User: The target is a hemerythrin domain-containing protein from Caulobacteraceae: MAPSRAQVAETPDDLLSDPIAWLFAEHHRHRQFCDLMQRTSMATNYDEALLSWLLDFVVHELALHVLDEEEDLFPLMRARAQPEDDLDKVLTRLSGEHAKDLTRAAAVRRHLETCLRQQAPISRSNVRRRALESFAVQERSHLALENAVVLPIARLRLTERDLVELSNRLATRRGIARRPARRADPKIGAG

The starting binder is a nanobody: QVQLQESGGGLVQPGGSLRLSCTASESLEINLRNGWYRQISGKERELVARILTQSGKTDYSDSVKGRFTITRDNTKNTVYLQMNSLKRGDTAVYYCNASAFLGGKWVKIWGQGTQVTVSS

This is the structural model for those sequences.
């Protein structure tokens, strides 16, 4: 079966009313992206539209994901952490992984750009194939740790006010208009 | 210690233009996003414009769309805000920032601000 962007689901905007569930859905979308990248790295046909889509995803969506966590989620979690959560080591590790992922993404970007210029599939170069595979493997491992440890603790510790703030920041970063809750007045603050 | 330095503020008449600059004192390990914010007297700091360094995509507050343009010169580690068709309501202290990885940590680095005054 040929790789296709249809293999990566969209995260519904209305899920933002439950931002932890939205983050789980985003991690699922990013895992599907990693699977697609890995499958595309082995495909023998040249598919310009698919390579362009992968390029756009890896330079744009990864940056948004890192900002979601480093600017919004992790600071809120640190503010609510209890000693038994043991968050400091996990969050520090994940912050370092974000930096390494961005470095790997820059290399993947260059490989995709080269394939687009040459009108060639990734699989023609073992160096490029391995770079995409390495990114996909490392990112899946990173997302698994976030799903197993970070998001469950976030659901346990973040208050309802924290979750409203998180929802608003996530939506604002993407230019998504949110419908205010019918019985609640959002607090207005510059972020 | 990395610092951001703003310049280009000043006094200008309504309808005029200014170009703000913001330069990092050293290269950042990873600079993920730059932004311009402003604080109108008596109000909270608000977003003006931001740019993702990897994709080049930009985002603007509604109040400045079509009048302000954020750009970045990677060779000079400098981000710019071109402000055209200035209005009295644009009077504020303008701050730049960076979301960056530095010294093993993700940090938000702020400049000290530059005053823009729009007055006839």
């Amino acid at each position: 079966m040929a790789p296709s962007r249809a293999q990566v689901a969209e995260t519904p905007d209305d899920l933002l009313s439950d931002p932890i569930a939205w983050l789980f859905a985003e991690h699922h979308r990013h895992r599907q992206f990693c699977d697609l990248m890995q499958r595309t790295s082995m495909a023998t046909n040249y598919d310009e539209a698919l390579l362009s889509w992968l390029l756009d995803f890896v330079v744009h969506e990864l940056a948004l994901h890192v900002l979601d966590e480093e600017e919004d989620l992790f600071p809120l979690m640190r503010a609510r952490a209890q000693p038994e959560d043991d968050l400091d080591k996990v969050l520090t590790r994940l912050s370092g992984e974000h930096a390494k992922d961005l470095t790997r993404a820059a290399a993947v970007r260059r490989h995709l750009e080269t394939c687009l210029r040459q009108q060639a599939p990734i699989s023609r170069s073992n160096v490029r194939r391995r770079a995409l595979e390495s990114f996909a493997v490392q990112e899946r491992s990173h997302l698994a740790l976030e799903n197993a440890v970070v998001l469950p603790i976030a659901r346990l510790r973040l208050t309802e006010r924290d979750l409203v703030e998180l929802s608003n920041r996530l939506a604002t970063r993407r230019g998504i208009a949110r419908r205010p809750a019918r019985r609640a007045d959002p607090k207005i603050g510059a972020g | 210690q990395v610092q951001l330095q703003e310049s280009g503020g000043g006094l200008v008449q309504p309808g005029g233009s200014l170009r703000l600059s913001c330069t990092a004192s050293e290269s950042l390990e990873i600079n993920l996003r730059n932004g311009w914010y402003r604080q109108i007297s008596g109000k909270e700091r608000e977003l003006v414009a931001r740019i993702l360094t990897q994709s080049g995509k930009t985002d603007y507050s509604d109040s400045v769309k079509g009048r302000f343009t954020i750009t970045r010169d990677n060779t000079k580690n400098t981000v710019y805000l071109q402000m055209n068709s200035l209005k009295r309501g644009d009077t504020a202290v303008y701050y730049c920032n960076a979301s960056a990885f530095l010294g093993g940590k993700w940090v938000k680095i702020w400049g000290q601000g530059t005053q823009v005054t729009v007055s006839s």

Where does it sit?

Advisor: All structures and binding effects described here are predictions, not measurements. Numbering runs sequentially along each chain, without an antibody scheme.

The nanobody lies across a helical surface. Its CDR1 residues Ile30 and Leu32 cover a hydrophobic patch of target Ala63, Val66, Leu67, Ala99 and Leu102. CDR2 meets target Val59, His60, Leu64, Arg109 and Thr172. In CDR3, Trp106 lies between target Glu70 and His98 and hydrogen-bonds to the target's Ser95 backbone. Binder Arg33, Ser99 and Lys108 surround target Glu71.

User: What does Ser99Arg do in CDR3?

Advisor: The mutant ranks far worse. Serine hydrogen-bonds to target Glu71, while arginine leaves the binder without a reliable pose, so there are no new contacts to read. Another long, positive side chain may be hard to accommodate where binder Arg33 and Lys108 already meet that glutamate.

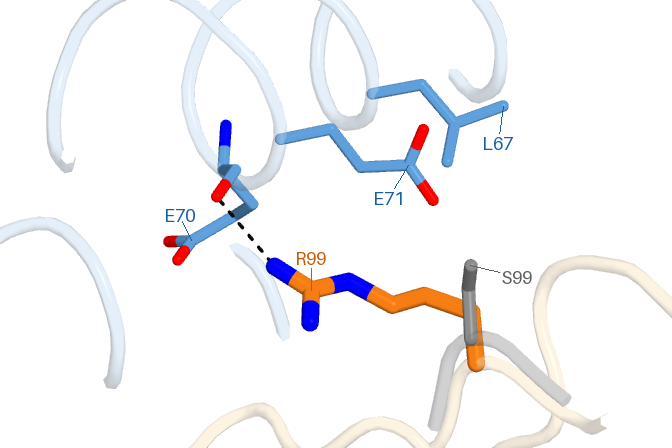
Ser99Arg near target Leu67, Glu70 and Glu71, with the old side chain gray, the new one orange and target residues blue. Here and below, any dashes link polar atoms that lie close in one sampled model; the text goes by what most predictions agree on, which may be fewer bonds.

User: And Leu32Met + Lys57Gly?

Advisor: Predicted binding is greatly reduced. Methionine keeps leucine's hydrophobic partners, while glycine in CDR2 gives up lysine's contact with target His60. That loss, a looser loop or methionine's flexibility could each contribute.

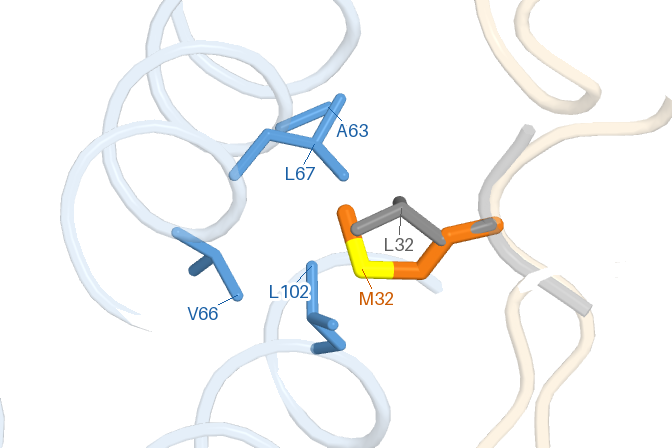
Leu32Met with target Ala63, Val66, Leu67 and Leu102.

User: How about Gln54Arg + Phe101Leu?

Advisor: This pair ranks worse. In CDR2, Arg54 keeps the backbone hydrogen bond to target Arg109 and adds packing and a hydrogen bond with target Leu102. In CDR3, phenylalanine covers target Gly96 and Ala99, whereas leucine only grazes Ala99. Binder Leu32 also loses target Ala63, and the lost packing may outweigh the gains.

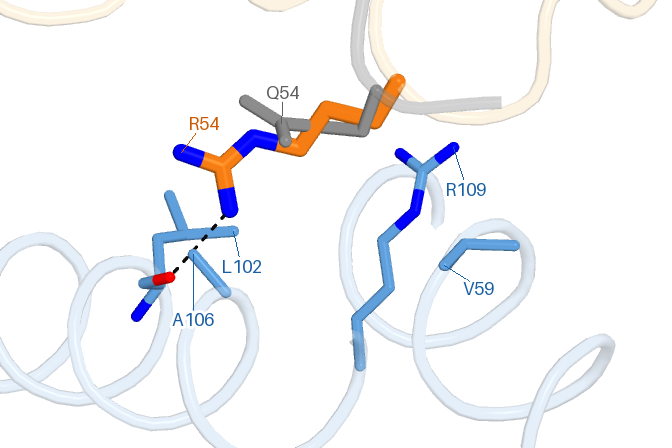
Gln54Arg with target Val59, Leu102 and Arg109.

User: What happens with Arg50Met in CDR2?

Advisor: It is expected to reduce affinity. Arginine hydrogen-bonds to the backbone of target Thr172. Methionine cannot donate that bond and finds no lasting contact, which probably explains the drop.

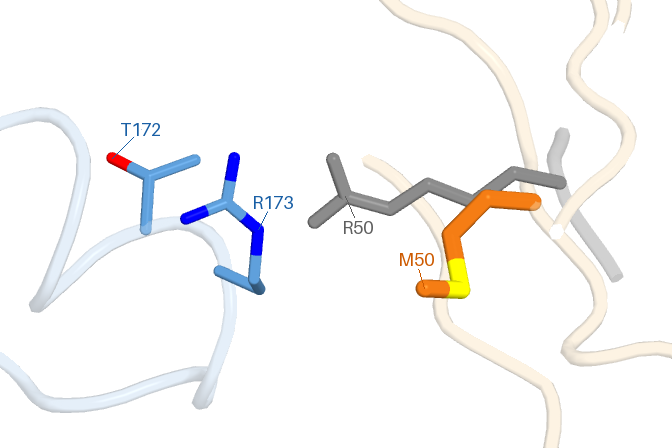
Arg50Met with target Thr172 and Arg173.

User: And Arg50Thr + Leu52Val?

Advisor: The mutant ranks worse. Threonine loses the bond to target Thr172. Leu52 rests against target Leu64, but the shorter valine only brushes it and its neighbors. Binder Lys57 trades target His60 for a bond to the target's Arg173 backbone, apparently without making up for the shortened side chains.

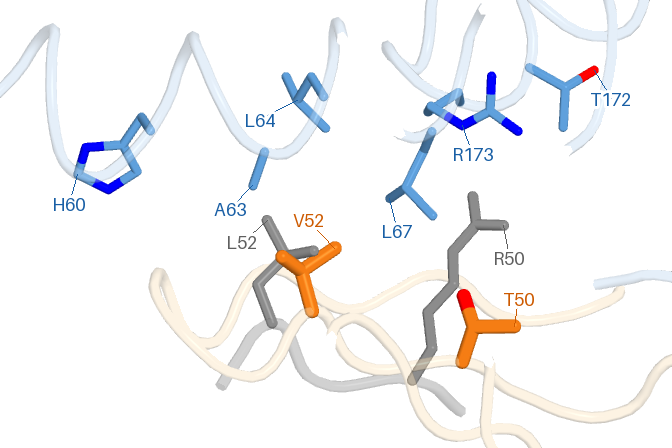
Arg50Thr + Leu52Val with target Ala63, Leu64, Leu67 and Thr172.

User: What does Ile30Val do?

Advisor: Predicted binding is essentially unchanged, so isoleucine stays. Valine still covers target Ala99 and Leu102, suggesting that this patch can do without the extra carbon.

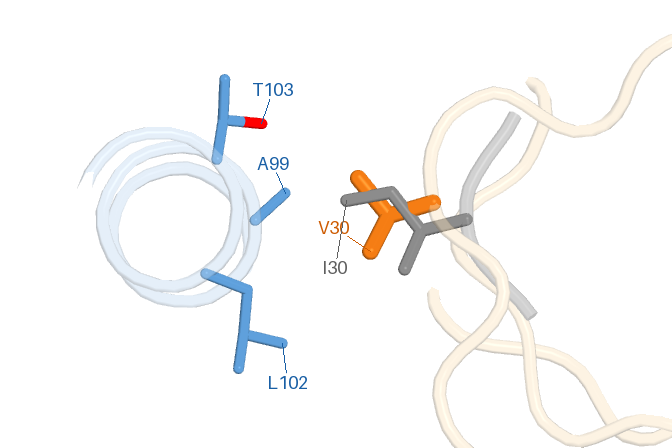
Ile30Val with target Ala99, Leu102 and Thr103.

User: How does Arg50Ile + Ser99Val fare?

Advisor: It ranks worse. The two nonpolar side chains give up hydrogen bonds to target Thr172 and Glu71. Val99 settles against target Leu67 and binder Lys108 gains a salt bridge to target Glu71, but these seem insufficient compensation.

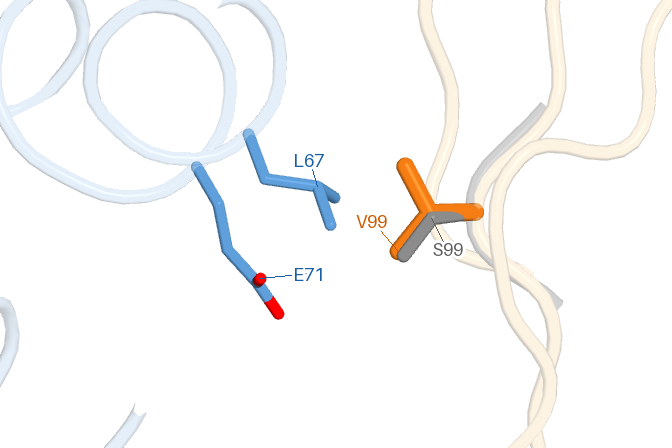
Ser99Val with target Leu67 and Glu71.

User: What about Arg33Ser in CDR1?

Advisor: It ranks about the same and is not kept. Serine preserves contact with target Leu67 but loses the salt bridge to target Glu71. It also removes a positive charge near target Arg173, so lost attraction and relieved repulsion may cancel.

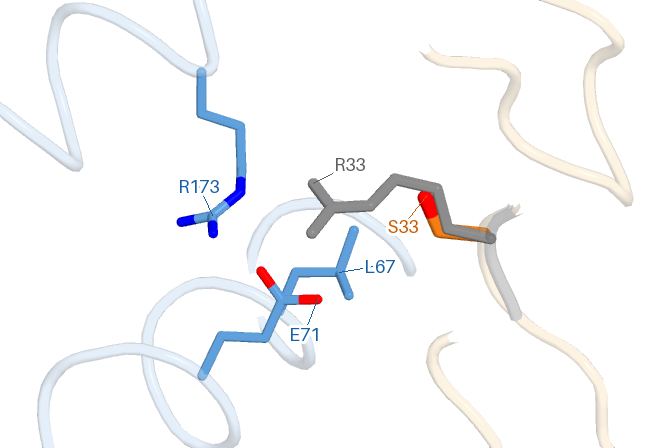
Arg33Ser with target Leu67, Glu71 and Arg173.

User: And Ser99Arg + Phe101Leu?

Advisor: Predicted binding is sharply reduced. The original residues touch target Glu71, Gly96 and Ala99, but the mutant cannot be placed with confidence. Ser99Arg alone has the same effect on this starting design.

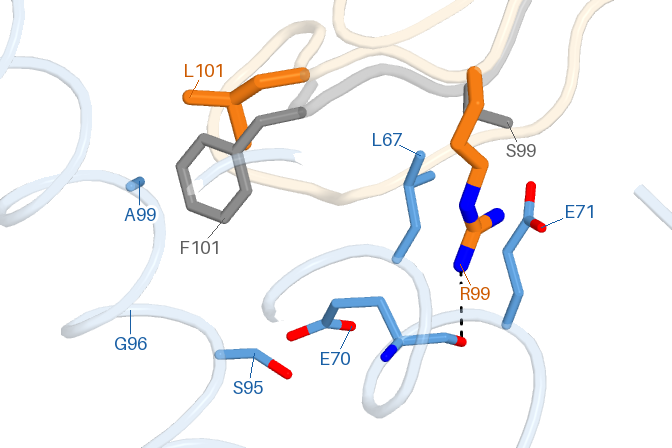
Ser99Arg + Phe101Leu with target Glu70, Glu71, Gly96 and Ala99.

User: What comes of Gln54Glu?

Advisor: Predicted binding is about the same, and glutamine stays. A backbone hydrogen bond to target Arg109 gives way to a salt bridge, with added packing against target Val59. The cost of drawing the charges out of water may offset their attraction.

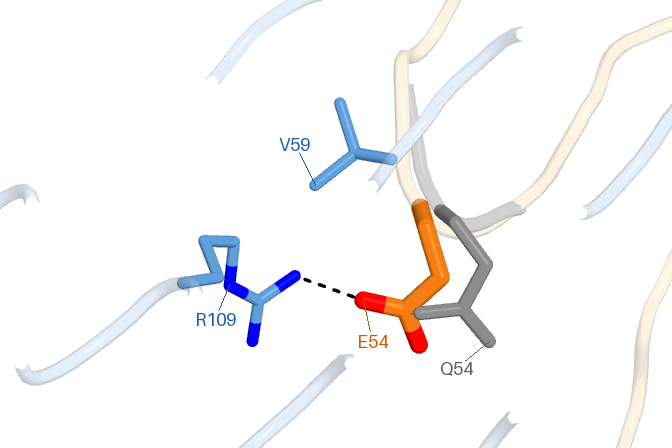
Gln54Glu with target Val59 and Arg109.

User: What does Phe101Leu do alone?

Advisor: It ranks worse. Coverage of target Gly96 and Ala99 shrinks to a glancing touch on Ala99. Such small residues leave a flat stretch of helix, which a broad aromatic ring probably covers better than a branched chain.

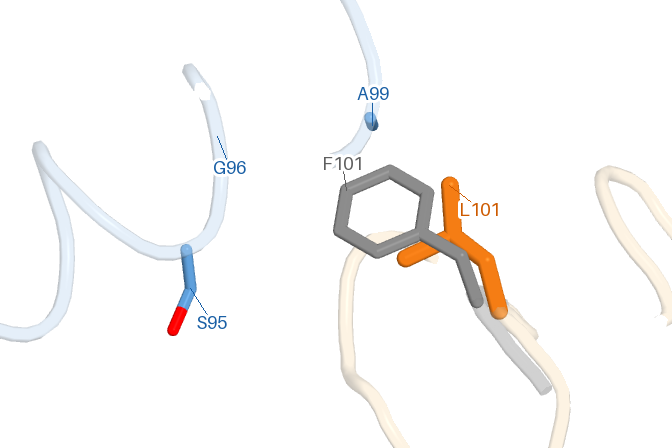
Phe101Leu with target Ser95, Gly96 and Ala99.

User: And Thr53Val in CDR2?

Advisor: Predicted binding is improved, making this the best design so far and the base for what follows. Neither threonine nor the similarly shaped, nonpolar valine consistently touches the target, so contacts do not explain the gain.

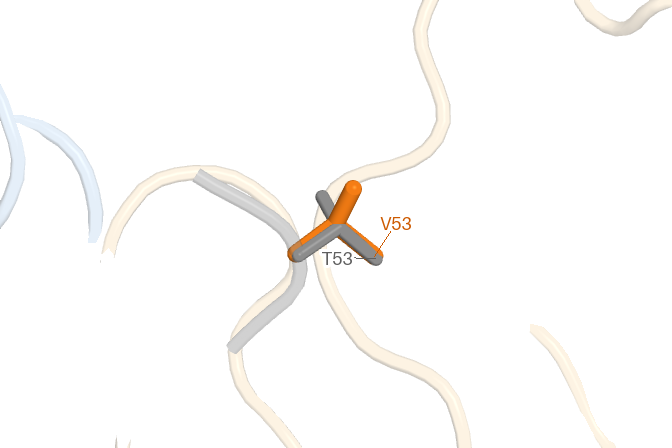
Thr53Val, with no target residue close enough to be drawn.

User: What does Leu52Arg do on that base?

Advisor: It ranks far worse. Arginine still reaches target Leu64, but the binder shifts: its Arg33 loses target Leu67, and its Ser55 loses target Val59 and His60. A long, charged side chain seems to fit this hydrophobic spot poorly.

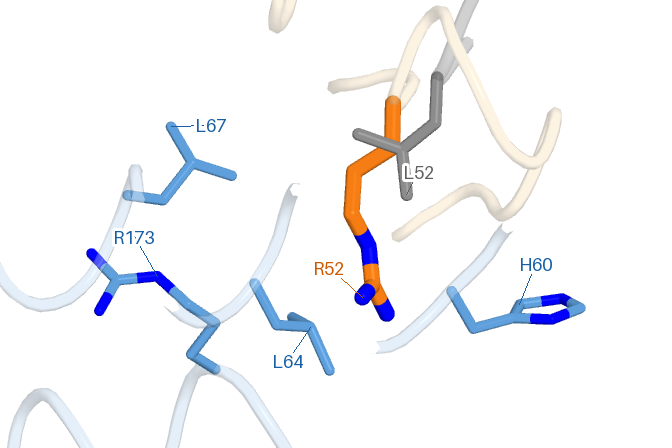
Leu52Arg with target His60, Leu64, Leu67 and Arg173.

User: How does Ile30Val fare with Val53 present?

Advisor: It ranks level with the best design so far and is left out. Contacts with target Ala99 and Leu102 again persist, and the contact changes elsewhere bring no net benefit.

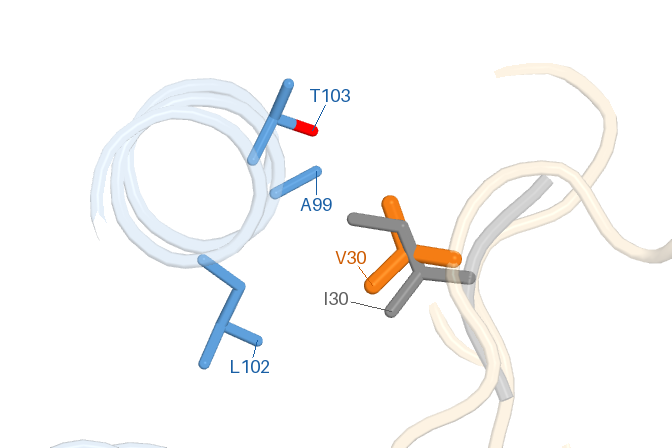
Ile30Val with target Ala99, Leu102 and Thr103.

User: What about Phe101Tyr?

Advisor: This mutation is expected to enhance affinity and joins Val53 in the best design so far. In the Val53 design, phenylalanine contacts only target Ala99, while tyrosine covers Gly96 too, consistent with this flat patch favoring a ring. The hydroxyl shows no hydrogen bond to the target. CDR2 also adjusts, gaining contacts with target Ala63 and Leu102 and losing a bond to target His60.

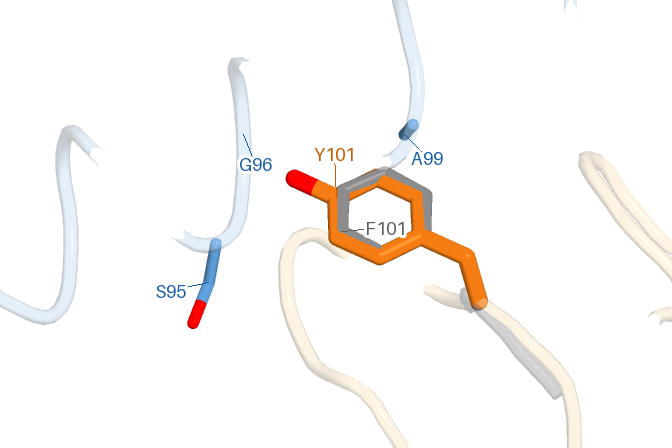
Phe101Tyr with target Ser95, Gly96 and Ala99.

User: And Lys108His in CDR3?

Advisor: Predicted binding is reduced, so lysine stays. In the current design it forms a salt bridge with target Glu71, whereas histidine only skims target Glu71 and Gly189. Being shorter and mostly neutral, histidine is probably a poor partner for the glutamate.

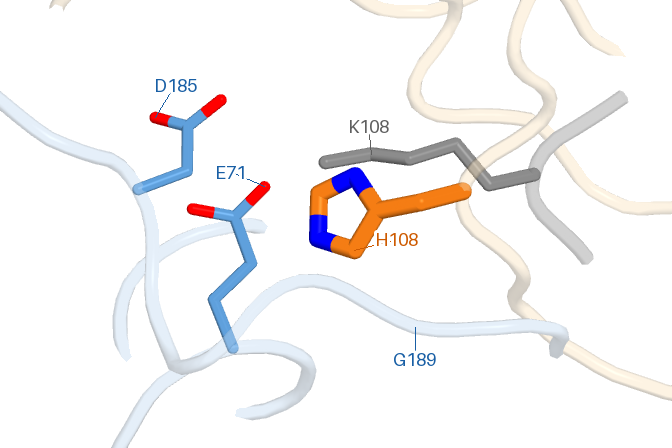
Lys108His with target Glu71, Asp185 and Gly189.

User: What happens with Arg33Tyr + Ser99Arg?

Advisor: The mutant ranks better, and both mutations are kept. Tyr33 retains contact with target Leu67, packs against target Glu71 and hydrogen-bonds to it in place of the old salt bridge. Arg99 replaces serine's hydrogen bond with a salt bridge to that glutamate and also bonds to the target's Glu70 backbone. Binder Ile30 and Leu32 lose touch with target Leu102.

Both mutants with arginine at 33 and 99 together rank far worse, so removing one charge may let the other fit. That remains an inference, since Arg33Tyr never appears alone and Val53 and Tyr101 are now present too.

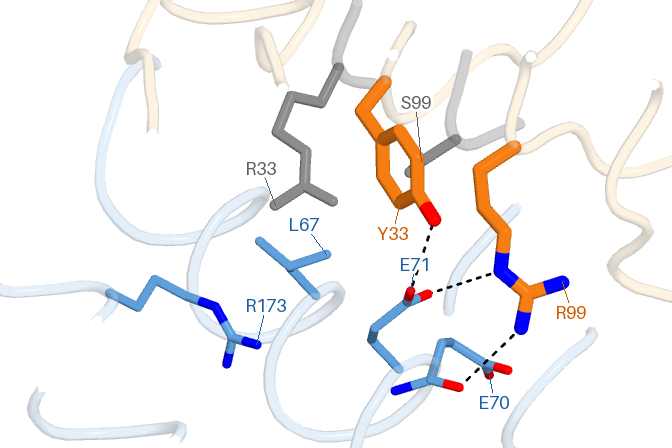
Arg33Tyr + Ser99Arg with target Leu67, Glu70, Glu71 and Arg173.

User: Which design is best overall?

Advisor: The one carrying Arg33Tyr + Thr53Val + Ser99Arg + Phe101Tyr, which ranks far better than the start and has a confidently predicted interface: QVQLQESGGGLVQPGGSLRLSCTASESLEINLYNGWYRQISGKERELVARILVQSGKTDYSDSVKGRFTITRDNTKNTVYLQMNSLKRGDTAVYYCNARAYLGGKWVKIWGQGTQVTVSS

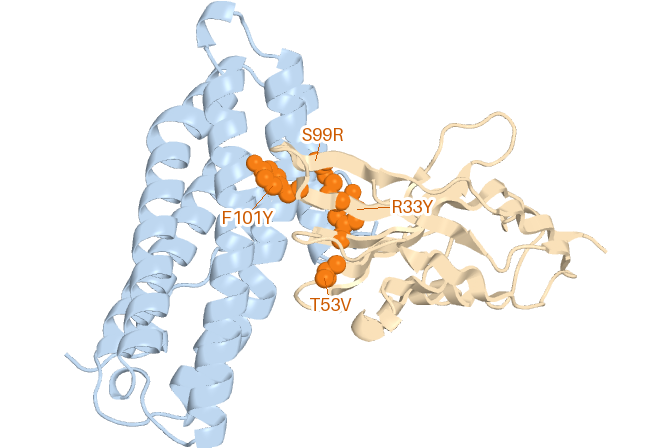
The final complex, with the target pale blue, the binder pale orange and side chains that differ from the start as orange spheres.

User: What does this target want from a binder?

Advisor: The predictions favor hydrophobic cover for its helices and well-placed partners for its Glu71. On the binder, that means leucine at 52 against target Leu64 and an aromatic ring at 101, preferably tyrosine, over target Gly96 and Ala99. Leu32 and Trp106 supply broad packing, though Leu32 is never changed alone and Trp106 never at all. Around target Glu71, the favored set is neutral Tyr33 with positive Arg99 and Lys108.

Valine is preferred to threonine at 53. Arg50 is worth keeping, as every mutant replacing it ranks worse, although in the final design it rests on target Leu67 instead of bonding to Thr172. Position 30 tolerates valine, and 54 glutamate.

The predictions disfavor arginine at both 33 and 99, arginine at 52, leucine at 101, histidine at 108, and the Leu32Met + Lys57Gly pair.